Client: The target is an exonuclease domain-containing protein from Bacillota. Its site mixes exposed hydrophobic side chains with acids and lysines. How can a 73-residue minibinder cover the greasy parts while accommodating the charges?

Target sequence: MNLIVFDTETTGLTYGDEILQLSIIDGNGKLLLDQLFKPTHKKSWFEAQEIHKISPEMVKNCPNISDYKKQIQKIVNQSELLVGYNINFDITFLENIGINFEGKKTIDIMKAFAPVYGEWSEYFGDYKWQKLTTCAAYFGYNYCPHLALEDVKATLYAYNKLKQLNKLDGYYETVNYTEDFWN

Starting binder: MTREEKIEVARKLFARFKPEIIRDARAEGHSKEEVERIVAKNLKLAADRFHHFYPGLDLTQEELHFLMREQLQ

Consultant: We can judge each step against the working design, the best so far. All structures and outcomes here are computed predictions, with no experiment to confirm them.

Client: In the binder's second helix, Phe53 rests against target Gly12, Leu13 and Ala48. Would ordering Phe53 to Ile give me a better predicted binder?

Consultant: No, an equivalent one is predicted, so Phe53 stays. Isoleucine meets target Leu13, Glu47 and Ala48, while binder Phe17 loses touch with Leu13. A smaller hydrophobic group apparently suffices.

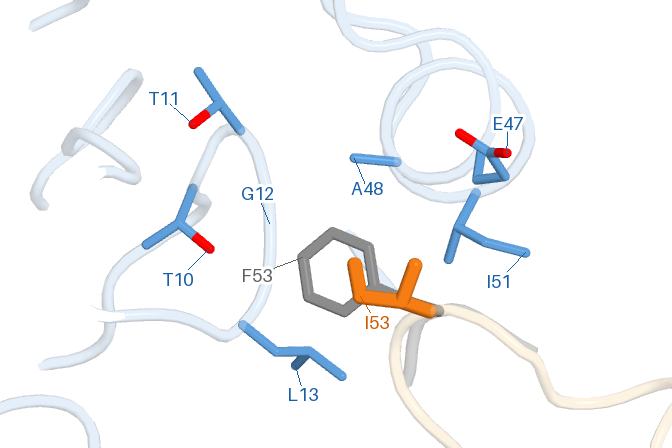
Phe53 to Ile near target Gly12, Leu13, Glu47 and Ala48, with the old side chain gray, the new one orange and target residues blue. Dashes in these pictures mark polar contacts in a single prediction; the text goes by what most predictions agree on, which may be fewer bonds.

Client: Gln61 and His65, in the binder's third helix, both touch target Phe124. Before I order Gln61 to Asn with His65 to Trp, does the pair hurt predicted binding?

Consultant: No, it's essentially neutral in the model and isn't kept. Asn61 only grazes target Phe124, Lys128 and Trp129, while Trp65 lies against Phe124. The larger ring may offset the shorter amide, or neither may matter much.

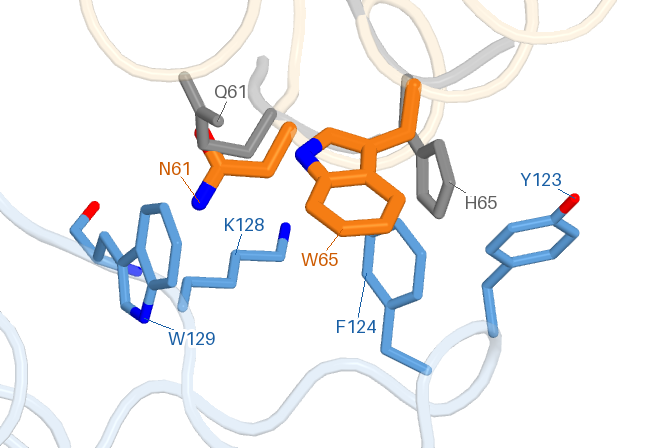
Gln61 to Asn and His65 to Trp beside target Tyr123, Phe124, Lys128 and Trp129.

Client: In the second helix, Ile38 contacts target Tyr15, and Leu45 contacts target Asn88, Phe89 and Thr92. How do Ile38 to Leu and Leu45 to Met together affect recognition?

Consultant: Predicted recognition looks essentially the same, and the working design stands. Leu38 still meets Tyr15, and Met45 trades target Asn88 for Phe93. New contacts elsewhere include a salt bridge from Glu62 to target Lys128, but bring no evident benefit.

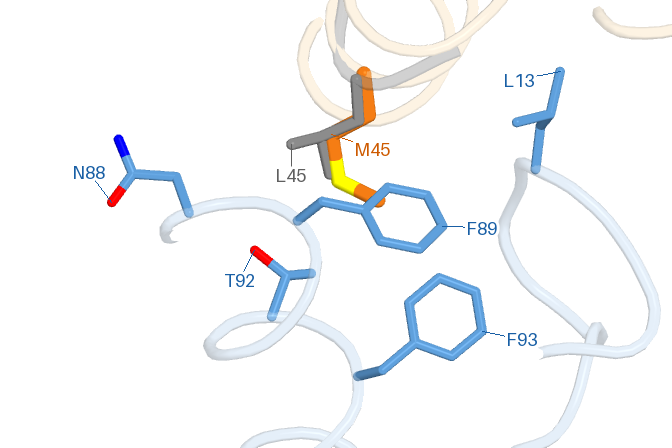
Leu45 to Met among target Asn88, Phe89, Thr92 and Phe93.

Client: My budget covers only expected improvements. Binder Asn42 touches target Tyr15, and His52 hydrogen-bonds to target Glu9. Does Asn42 to Val with His52 to Ile qualify?

Consultant: It doesn't; predicted binding falls sharply, and both are dropped. The binder can't be placed reliably, so its new contacts are unknown. Two beta-branched residues may strain the second helix, or the lost polar groups may matter, but neither mutation can be blamed alone.

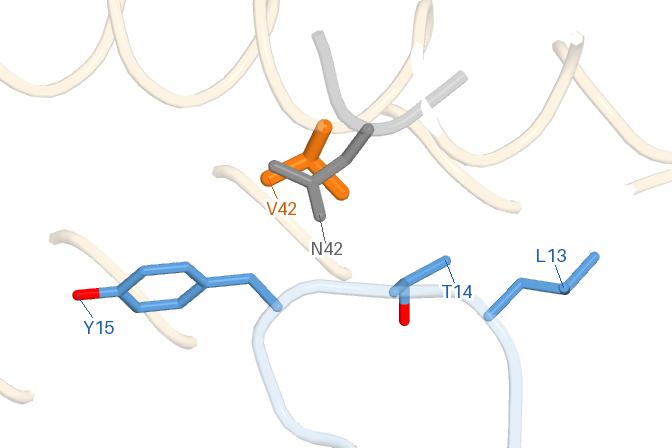
Asn42 to Val beside target Leu13, Thr14 and Tyr15.

Client: Ala46, in that same helix, sits against target Leu13. Would the Ala46 to Met variant be expected to bind less well than the working design?

Consultant: Yes, far less well by prediction, so alanine stays. Methionine still touches Leu13, and the contacts don't explain the drop.

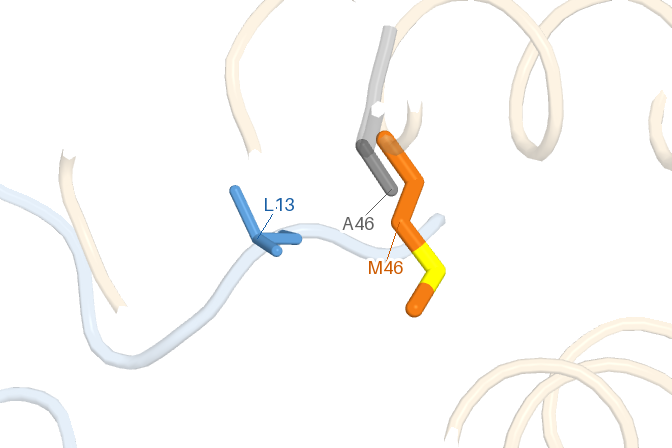
Ala46 to Met next to target Leu13.

Client: Farther along the helix, His51 leans on target Lys131. Would ordering His51 to Asp give me a better predicted binder?

Consultant: Yes, a better one is predicted, and it becomes the working design. Asp51 forms a salt bridge with Lys131, while binder His52 exchanges its hydrogen bond to target Glu9 for contact with target His146. A small, negatively charged group probably suits the lysine's surroundings better than the histidine ring.

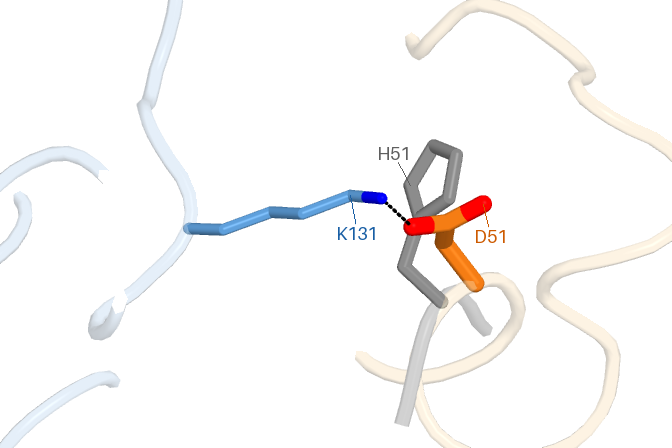
His51 to Asp next to target Lys131.

Client: Near that bridge, binder Arg49 pairs with target Asp7 and lies against target Leu13 and Phe89. Before I order Arg49 to Leu with Asp51 to Thr, does the pair hurt?

Consultant: Yes, predicted binding suffers greatly, so neither is kept. No dependable bound arrangement emerges. Removing two salt bridges at once is a plausible cause, though their shares can't be separated.

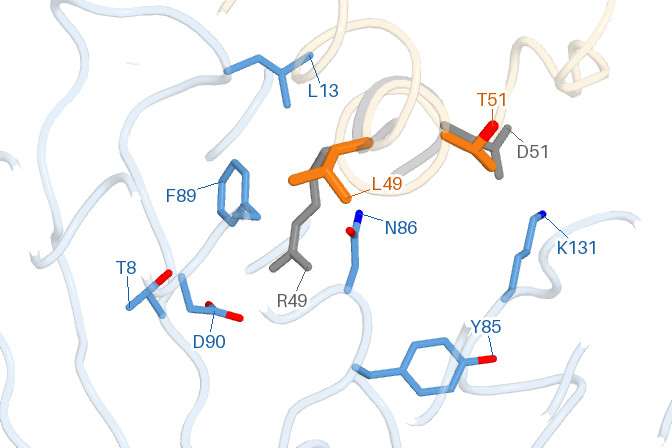
Arg49 to Leu and Asp51 to Thr with target Leu13, Phe89, Asp90 and Lys131.

Client: Binder Leu45 still sits on target Asn88, Phe89 and Thr92. Could you help me understand what Leu45 to Phe does to recognition?

Consultant: Modelled recognition suffers badly, and leucine stays. Of those partners, phenylalanine retains only Thr92. Despite some gains elsewhere, binder Lys41 loses target Thr92 and a salt bridge to target Glu95, and His52 loses target His146. Since methionine is tolerated in an earlier pair, this spot probably accepts an aliphatic chain more readily than a rigid ring.

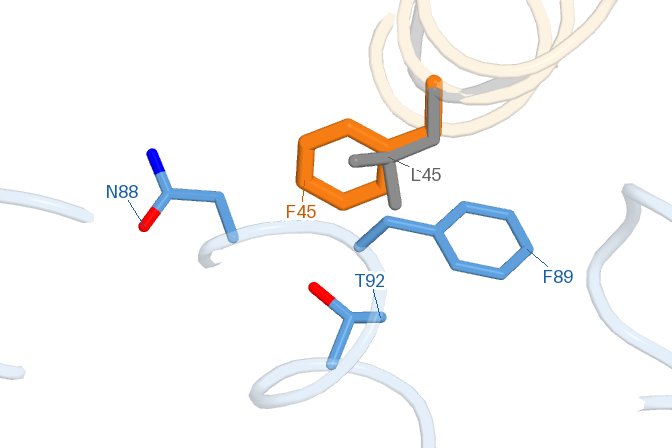
Leu45 to Phe beside target Asn88, Phe89 and Thr92.

Client: In the third helix, Gln61 now touches target Phe124 and Trp129, and His65 touches Phe124. Does Gln61 to His with His65 to Asp qualify for my budget?

Consultant: It qualifies; predicted binding goes up, and both join the working design. His61 keeps the same partners, while Asp65 contacts target Tyr123 and Phe124 and hydrogen-bonds to Tyr123. A carboxylate is a good hydrogen-bond acceptor, which may explain the gain, but this step doesn't isolate it.

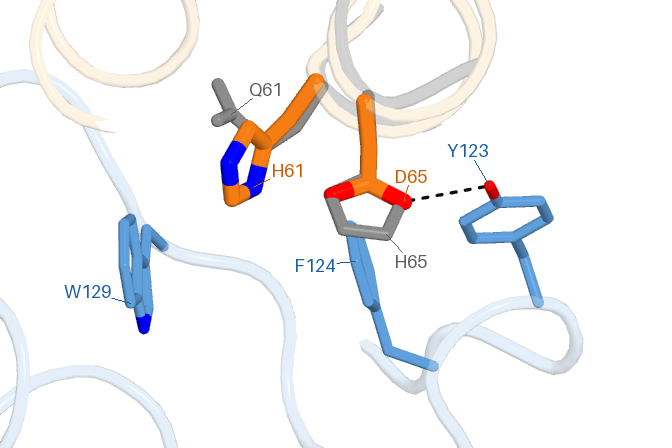
Gln61 to His and His65 to Asp beside target Tyr123, Phe124 and Trp129.

Client: Glu28, in the binder's first helix, rests on target Tyr15 and hydrogen-bonds to it. Would Glu28 to Ala be expected to bind less well?

Consultant: No, about as well by prediction, and Glu28 stays. Alanine hardly reaches Tyr15. The bond seems dispensable, perhaps because several other binder residues surround that tyrosine.

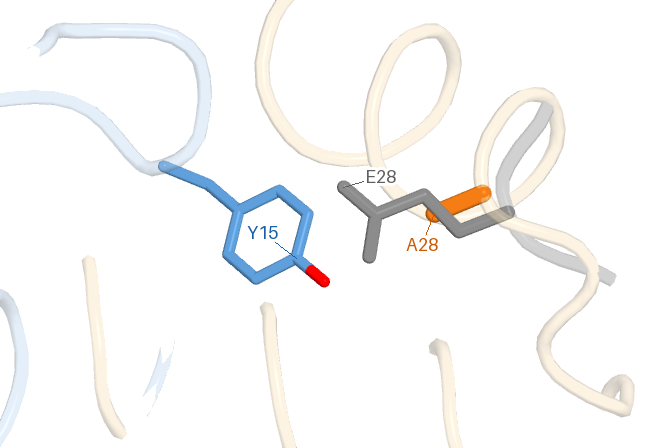
Glu28 to Ala next to target Tyr15.

Client: Binder His30, in a loop, also hydrogen-bonds to target Tyr15, which Asn42 touches. Would ordering His30 to Phe with Asn42 to Phe give me a better predicted binder?

Consultant: No, the computed result is equivalent, so neither is kept. Phe42 spreads across target Thr14, Tyr15, Thr92 and Phe93, but Phe30 only brushes Tyr15. Binder Arg49 also loses a bridge to target Asp90, and Tyr54 loses target Leu13. Gains and losses may cancel.

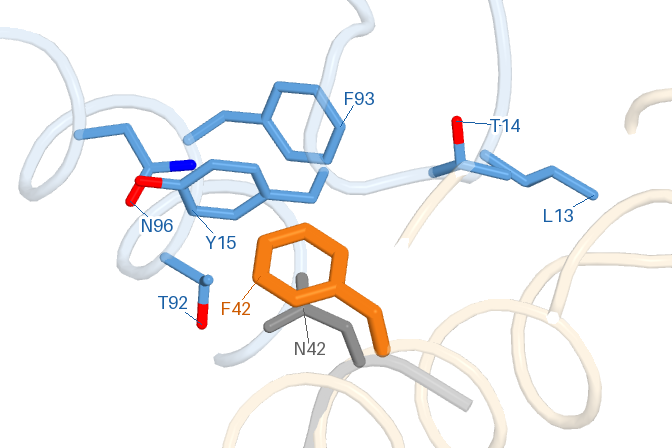
Asn42 to Phe among target Thr14, Tyr15, Thr92 and Phe93.

Client: Phe66, in the binder's third helix, scarcely reaches target Tyr123. Before I put Phe66 to Arg on the order sheet, does it hurt?

Consultant: No, it's predicted to be essentially neutral and isn't carried forward. Arginine makes fuller contact with Tyr123, but this position may be too peripheral to matter.

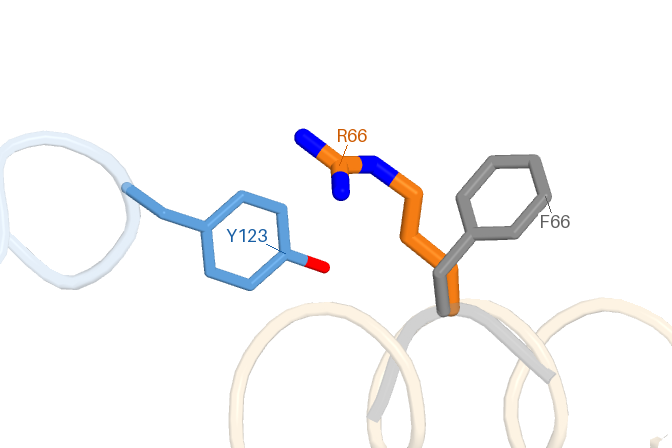
Phe66 to Arg next to target Tyr123.

Client: Binder Asn42 touches target Tyr15, and His61 touches target Phe124 and Trp129. What does Asn42 to Tyr with His61 to Gln do to recognition?

Consultant: Predicted recognition looks much the same, so the working design stands. Tyr42 meets target Thr14, Tyr15 and Thr92 and hydrogen-bonds to target Asn96. Gln61 keeps both aromatic partners and bonds to the Trp129 backbone. These bonds may merely repay the cost of shedding water, and Arg49 again loses its bridge to target Asp90.

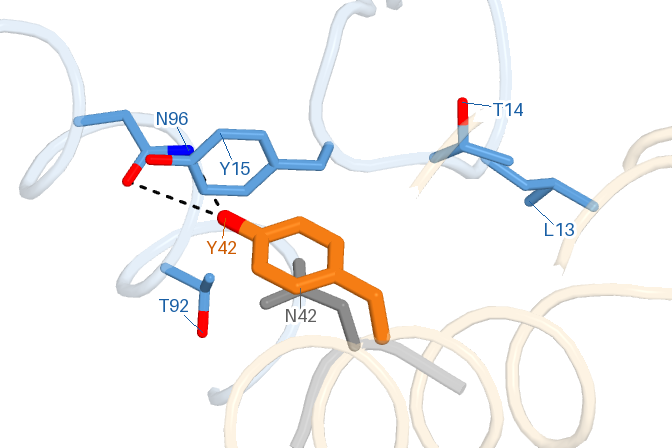
Asn42 to Tyr among target Thr14, Tyr15, Thr92 and Asn96.

Client: Pro19, in the binder's first helix, has no lasting target contact, and Asn42 still touches target Tyr15. Does Pro19 to Ala with Asn42 to Trp qualify for my budget?

Consultant: It qualifies; computed binding rises, and both enter the working design. Trp42 spans target Leu13, Thr14, Tyr15, Thr92 and Phe93, while Ala19 makes no steady contact. Binder Arg16 and Tyr54 gain polar links to target Glu47, although Arg49 loses target Asp90 and Tyr54 loses target Leu13. The broad indole plausibly links a target loop and helix, and replacing proline may steady the binder's helix. Either mutation could contribute.

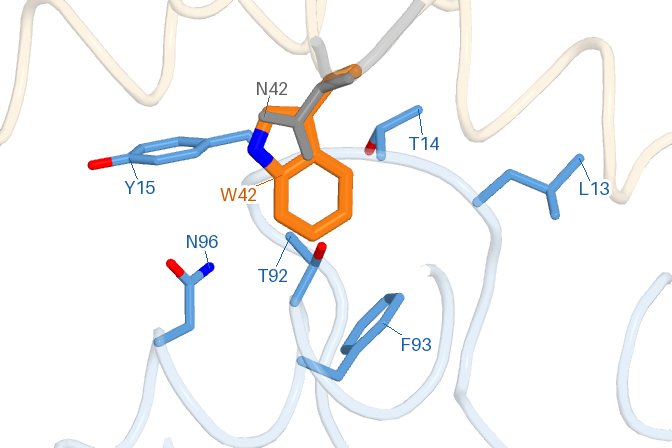
Asn42 to Trp among target Leu13, Thr14, Tyr15, Thr92 and Phe93.

Client: Binder His61 lies against target Phe124 and Trp129. Would His61 to Trp be expected to bind less well?

Consultant: No, about as well in the model, so histidine stays. Tryptophan keeps both partners and hydrogen-bonds to the Trp129 backbone, while Arg49 picks up target Asn86 and Asp90. The contacts don't explain why this brings no gain.

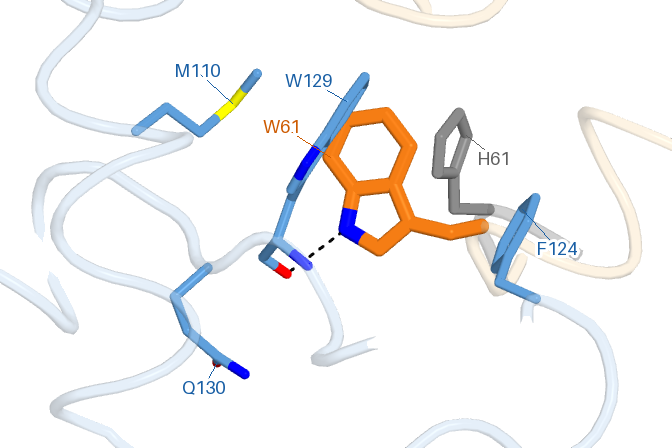
His61 to Trp beside target Met110, Phe124, Trp129 and Gln130.

Client: Binder Ala46 still touches target Leu13. Would ordering Ala46 to Glu give me a better predicted binder?

Consultant: No, an equivalent one is predicted, and alanine stays. Glutamate touches target Leu13 and Thr14 and hydrogen-bonds to Thr14. Losses along the first helix, including the bridge from Arg16 to target Glu47, may offset that. Size alone seems not to explain methionine's result, though the surrounding design now differs.

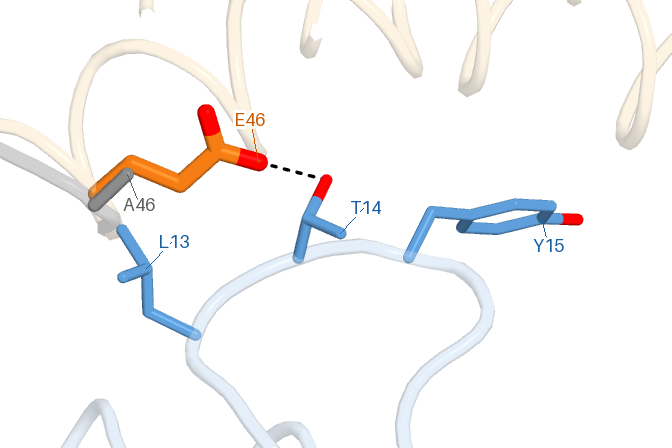
Ala46 to Glu beside target Leu13, Thr14 and Tyr15.

Client: Binder Asp51 pairs with target Lys131, and Phe53 covers target Gly12, Leu13 and Ala48. How does Asp51 to Asn with Phe53 to Ile affect recognition?

Consultant: Modelled recognition is essentially unchanged, and neither is kept. Asn51 has no stable partner, while Ile53 meets target Leu13, Glu47 and Ala48. The earlier gain at position 51 may therefore owe as much to removing histidine as to the salt bridge.

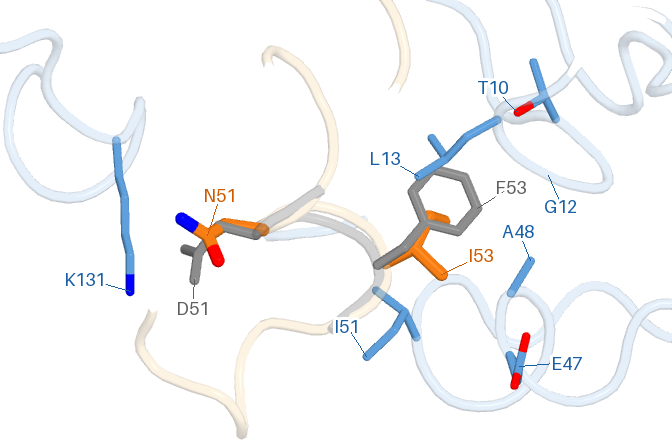
Asp51 to Asn and Phe53 to Ile with target Leu13, Glu47, Ala48 and Lys131.

Client: Which design comes out best overall?

Consultant: The one carrying Pro19 to Ala, Asn42 to Trp, His51 to Asp, Gln61 to His and His65 to Asp. It is predicted to bind far better than the start, and its interface is modelled with confidence.

Final binder: MTREEKIEVARKLFARFKAEIIRDARAEGHSKEEVERIVAKWLKLAADRFDHFYPGLDLTHEELDFLMREQLQ

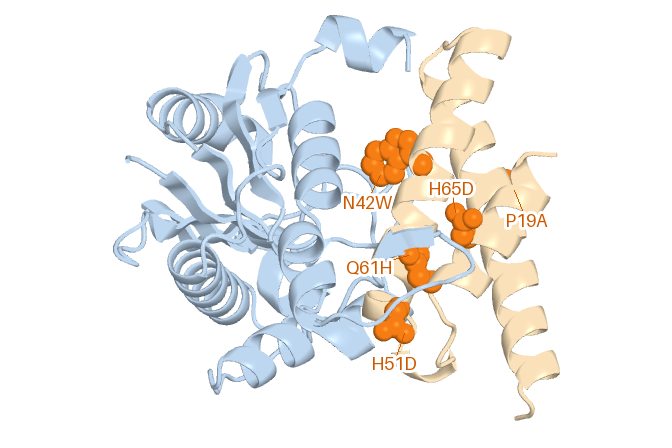
The final complex, with the target pale blue, the binder pale orange and side chains that differ from the start as orange spheres.

Client: So what does this target want from a binder?

Consultant: In the binder's second helix, the predictions favor tryptophan at 42, reaching from target Tyr15 to Phe93, introduced together with alanine at 19. They favor an aliphatic chain at 45, arginine retained at 49 facing target Asp7, and a small polar residue such as aspartate at 51 near target Lys131. Position 53 accepts phenylalanine or isoleucine against target Leu13. In the third helix, they favor His61 with Asp65 against target Tyr123, Phe124 and Trp129.

They argue against phenylalanine at 45, methionine at 46, valine at 42 paired with isoleucine at 52, and leucine at 49 paired with threonine at 51. Extra contacts often leave predicted binding flat, so weigh each against what the rest of the interface gives up.